A phenylalanine on a loop of the target, a cytochrome c domain-containing protein from Acidobacteriota, is the landmark of this site. The binder is an antibody Fv. All structures and binding effects here are model predictions, not experimental findings.

Target: MSTALTRLAAALAPLALAGALAAQGPSLDFEFFKTRVQPILLLKRPGHARCYVCHSTGTTFRIERLSAGATSWNDEQSRRNFDSVKRLVVPGDPLASRLLTHPLTPEAGGDPFHSGGKHWDSQSNPEWQTLADWVRGKKAAAK

Starting design: VH: EVQLLESGGGLVQPGGSLRLSCAASGFTVRSSLMSWVRQAPGKGLEWVSAIKPNSDDTYYADSVKGRFTISRDNSKNTLYLQMNSLRAEDTAVYYCAKIHTTYFYFEFWGQGTLVTVSS VL: DIQMTQSPSSLSASVGDRVTITCRASQSISRRLNWYQQKPGKAPKLLIYAANRLQSGVPSRFSGSGSGTDFTLTISSLQPEDFATYYCQQNYIAPLTFGQGTKVEIK

Numbering is sequential along each chain. Antibody residues are labelled VH or VL; unlabelled residues are the target's. Initially, VH and VL side chains surround that phenylalanine, F113, while CDR-H2 meets R98 and VL reaches P106 and E107.

## VH L33Y/T101W

If VH L33Y/T101W goes ahead, the starting design is expected to remain the better binder. VH L33 in CDR-H1 rests against F113, and VH T101 in CDR-H3 grazes L95 and A96. With both enlarged, no reliable pose emerges; crowding at either position is possible.

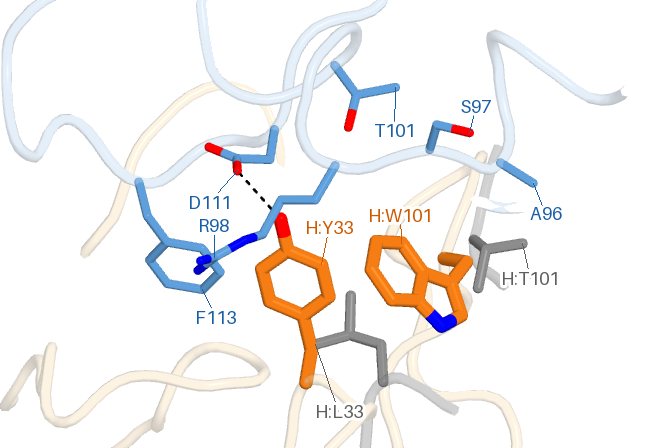
VH L33Y/T101W near A96 and F113, with old side chains gray, new ones orange and target residues blue. Throughout, dashed lines are the polar contacts of just the one model drawn; the text goes by what most predictions agree on, which may be fewer bonds.

## VH K52T/S55Y

Against the target, the VH K52T/S55Y variant is predicted to outperform the starting design. In CDR-H2, threonine gives up the lysine's D111 salt bridge, H102 hydrogen bond and F113 contact, but hydrogen-bonds to R98. VH S55 only brushed R98, whereas tyrosine lies against T60, F61, R87 and L88, hydrogen-bonding to R87 and the S84 backbone. Its ring and hydroxyl seem suited to this mixed nonpolar and polar patch. Both mutations are kept.

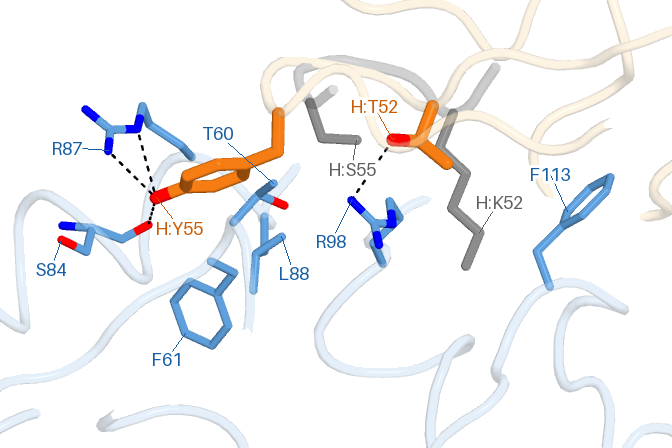
VH K52T/S55Y with F61, R87, L88 and R98.

## VH Y55K with VL Y92L

VH Y55K with VL Y92L brings a large predicted affinity loss relative to the best design so far. It removes the newly gained tyrosine and another in CDR-L3, which covers P106 and hydrogen-bonds to E107. The model finds no dependable pose, and the two effects cannot be separated.

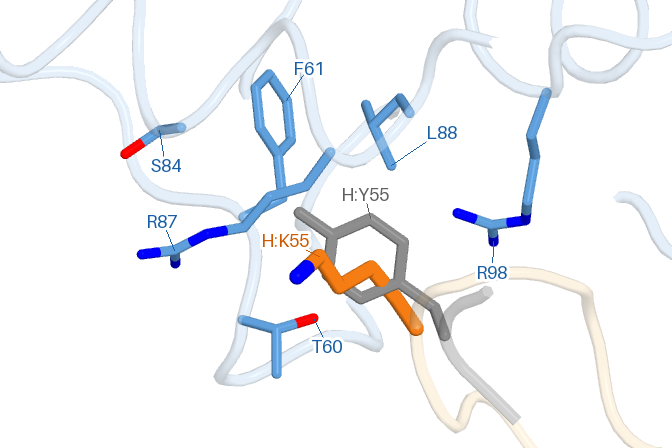
VH Y55K with F61, R87 and L88.

## VL R32W/Y92E

VL R32W/Y92E, when placed in the best design so far, sharply weakens modelled binding. VL R32 in CDR-L1 lies on P106 and hydrogen-bonds to the P106 and G110 backbone. Tryptophan may be unable to reproduce this, and glutamate at VL 92 could repel E107, though the pose is too uncertain to tell.

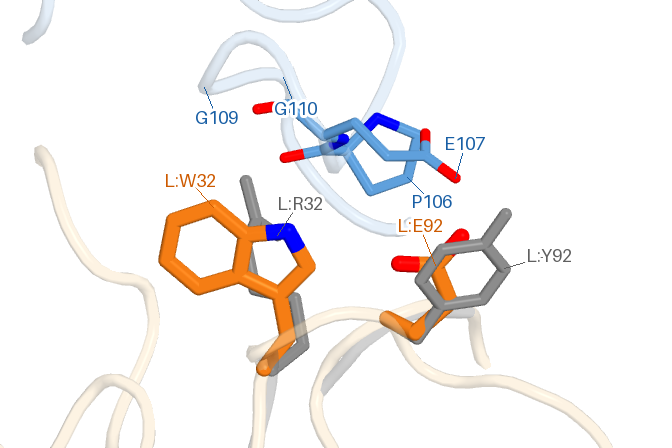
VL R32W/Y92E, laid onto the earlier design's pose, with P106, E107 and G110.

## VL R32Y

VL R32Y alone is expected to give a far poorer binder than the best design so far. Again no reliable pose results. The arginine's flexible reach and ability to donate hydrogen bonds to the P106 and G110 backbone are probably hard for a rigid ring to replace.

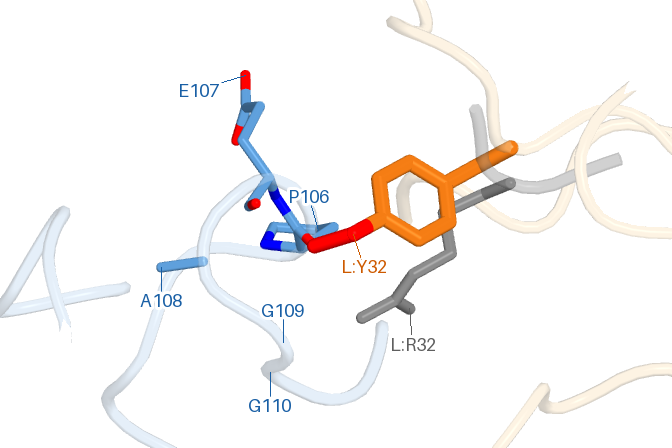
VL R32Y with P106, G109 and G110.

## VH L33F/Y59D

If VH L33F/Y59D goes ahead, the best design so far will be roughly matched in predicted binding. Phenylalanine at VH 33 keeps the F113 contact and adds D111, while aspartate at VH 59 in CDR-H2 nearly loses the tyrosine's contact with F113. Gain and loss may cancel. Neither mutation is kept.

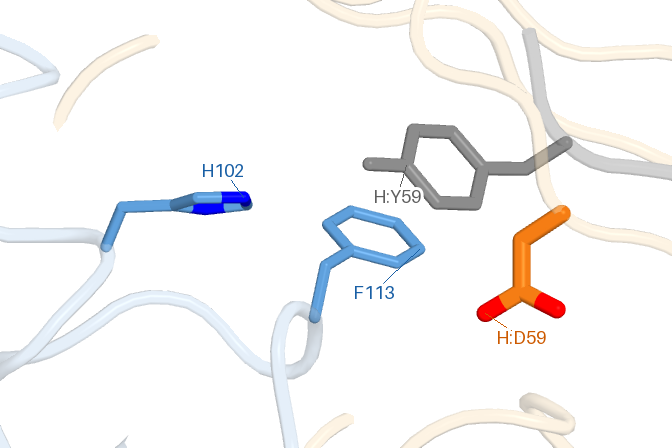
VH Y59D with H102 and F113.

## VL I93E

Against the target, the VL I93E variant is predicted to perform better than the best design so far. Isoleucine and glutamate both merely skim P112 from CDR-L3, so the contacts do not explain the gain. The mutation is carried forward.

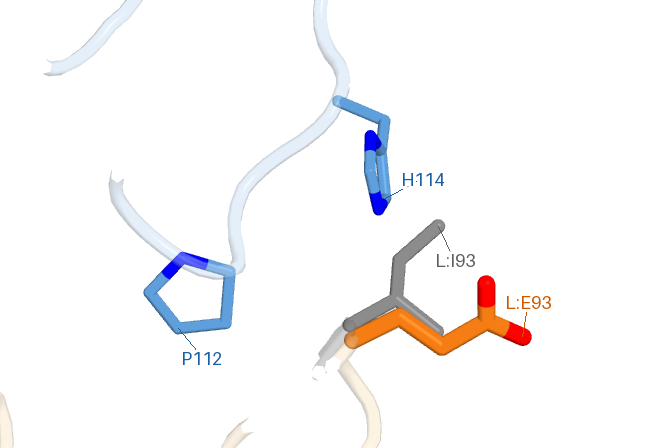
VL I93E with P112 and H114.

## VH F104S with VL R32L

VH F104S with VL R32L gives a large predicted drop in affinity. VH F104 in CDR-H3 spans T101, G110, D111 and P112; serine reaches only P112. Leucine at VL 32 still touches P106 but cannot make the arginine's hydrogen bonds. The VH D57 salt bridge to R98 also disappears. Either mutation could be responsible.

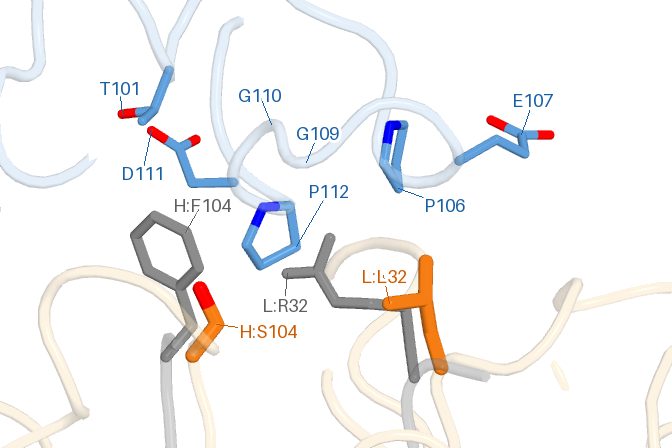
VH F104S and VL R32L with P106, G110, D111 and P112.

## VH T101V with VL N91F

VH T101V with VL N91F, when placed in the best design so far, shifts computed binding strongly for the worse. Valine sits more closely on A96 than threonine did, and VL 91 in CDR-L3 stays at the fringe of P112. Nearby, VH F104 trades T101 and G110 for F113, and VH L33 leaves F113. That rearrangement may matter more than the direct contacts.

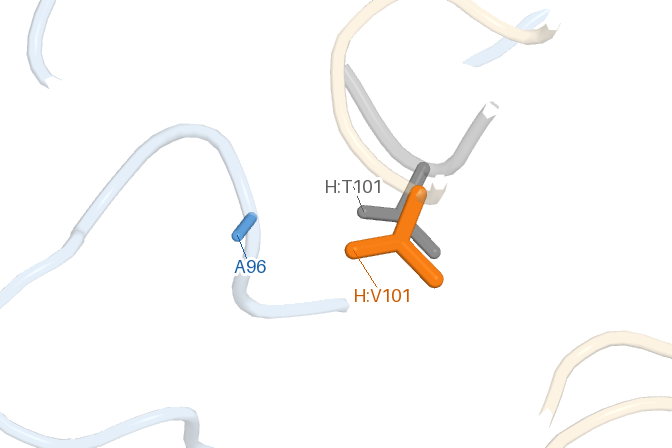
VH T101V with A96.

## VH T52K

VH T52K, a reversion, is expected to make a much poorer binder than the best design so far. Threonine rests against R98. Lysine regains the D111 salt bridge, H102 hydrogen bond and F113 contact, but puts positive charge close to R98. Repulsion plausibly outweighs those gains, suggesting that threonine contributes in its own right.

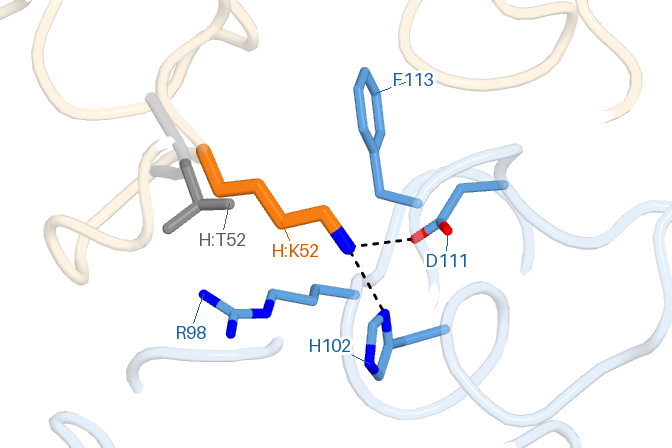
VH T52K with R98, H102, D111 and F113.

## VH Y59K

If VH Y59K goes ahead, the best design so far is predicted to stay the better binder. Lysine keeps the tyrosine's F113 contact and hydrogen-bonds to that residue's backbone, so local contacts do not explain the loss. Indirect effects may contribute, since VH T102 leaves L95.

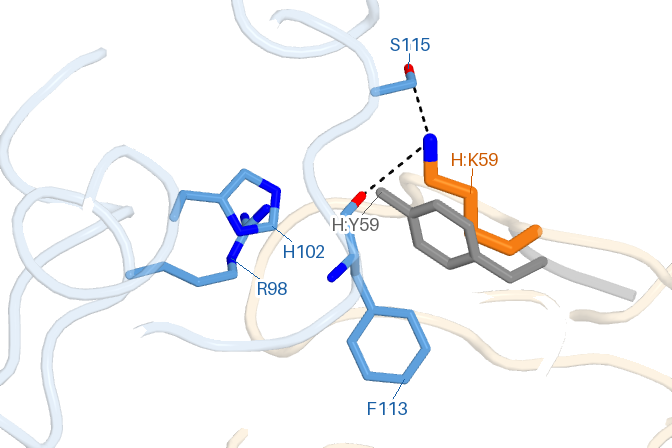
VH Y59K with R98, H102 and F113.

## VH P53Y/N54G

Against the target, the VH P53Y/N54G variant is modelled to outperform the best design so far. In CDR-H2, proline touched only R98; tyrosine adds L88 and hydrogen-bonds to the A96 and R98 backbone. Glycine loses the asparagine's packing on R87 but bonds to it through its own backbone. Glycine's flexibility may help seat the ring, though neither mutation is tested alone. Both are kept.

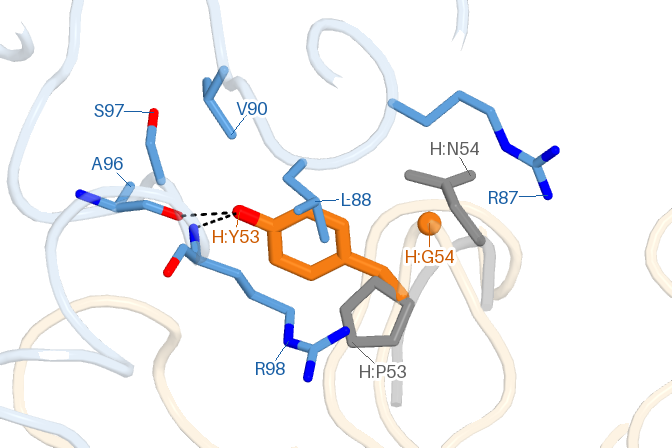
VH P53Y/N54G with R87, L88, A96 and R98.

## VH T102W with VL Y92H

VH T102W with VL Y92H lowers predicted affinity. In CDR-H3, tryptophan spreads over D93, L95 and A96 but loses the threonine's hydrogen bond to the L95 backbone. Histidine at VL 92 keeps the P106 contact and E107 hydrogen bond, yet no longer packs against E107. VH Y53 also loses L88, so the added bulk may disturb the neighbouring fit.

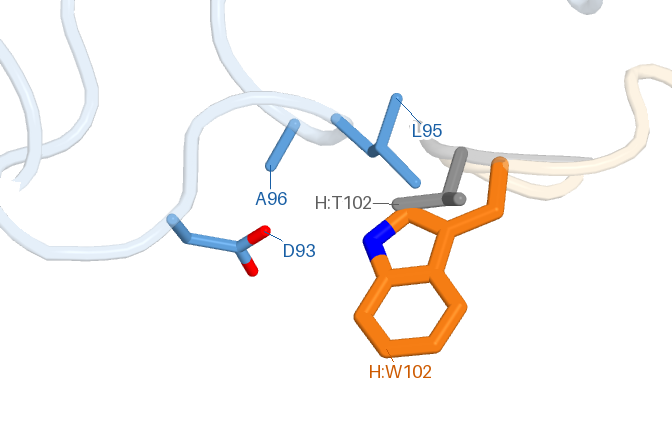
VH T102W with D93, L95 and A96.

## VH G54F/F104K

VH G54F/F104K, when placed in the best design so far, greatly weakens predicted binding. Phenylalanine at VH 54 leans on R87 in place of the backbone hydrogen bond. Lysine at VH 104 retains D111 and P112, without a salt bridge, and loses T101 and G110. The pose shifts, bringing VH R30 near the like-charged R87, and neither mutation can be singled out.

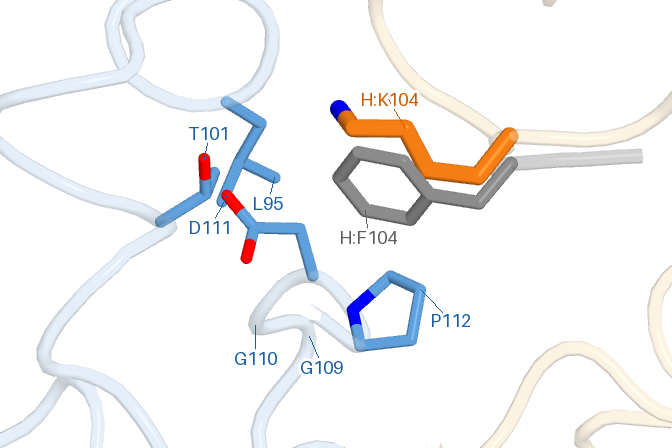
VH F104K with T101, G110, D111 and P112.

## Best design and target preferences

The best design overall carries VH K52T/P53Y/N54G/S55Y and VL I93E. It has a confidently modelled interface and is predicted to bind far better than the start.

Final design: VH: EVQLLESGGGLVQPGGSLRLSCAASGFTVRSSLMSWVRQAPGKGLEWVSAITYGYDDTYYADSVKGRFTISRDNSKNTLYLQMNSLRAEDTAVYYCAKIHTTYFYFEFWGQGTLVTVSS VL: DIQMTQSPSSLSASVGDRVTITCRASQSISRRLNWYQQKPGKAPKLLIYAANRLQSGVPSRFSGSGSGTDFTLTISSLQPEDFATYYCQQNYEAPLTFGQGTKVEIK

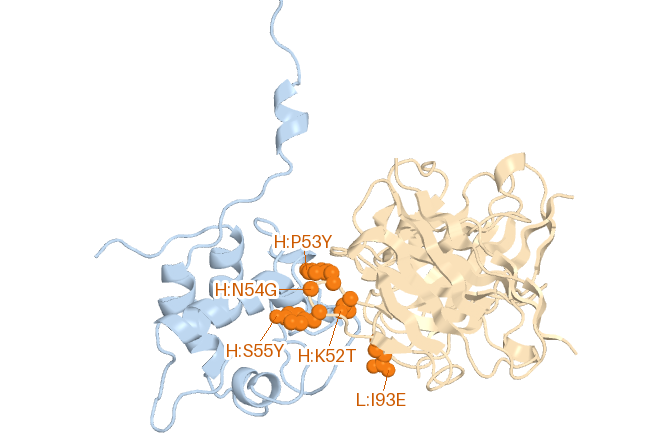
The final complex, with the target pale blue, the binder pale orange and mutated side chains as orange spheres.

The predictions favor a CDR-H2 fitted around R87, L88 and R98: small, neutral threonine at VH 52, tyrosines at VH 53 and 55 with glycine between them, and VH D57 pairing with R98. VH T102 adds a hydrogen bond to the L95 backbone.

Along the stretch from P106 to F113, they favor arginine at VL 32 for backbone hydrogen bonds and tyrosine at VH 59 over lysine. Aromatics at VH 104 and VL 92 also seem worth keeping, although these are only changed in pairs. Glutamate is preferred to isoleucine at VL 93, for unclear reasons.

They argue against positive charge beside R98 at VH 52, against replacing VL R32 and, more tentatively, against tryptophan at VH 101 or 102.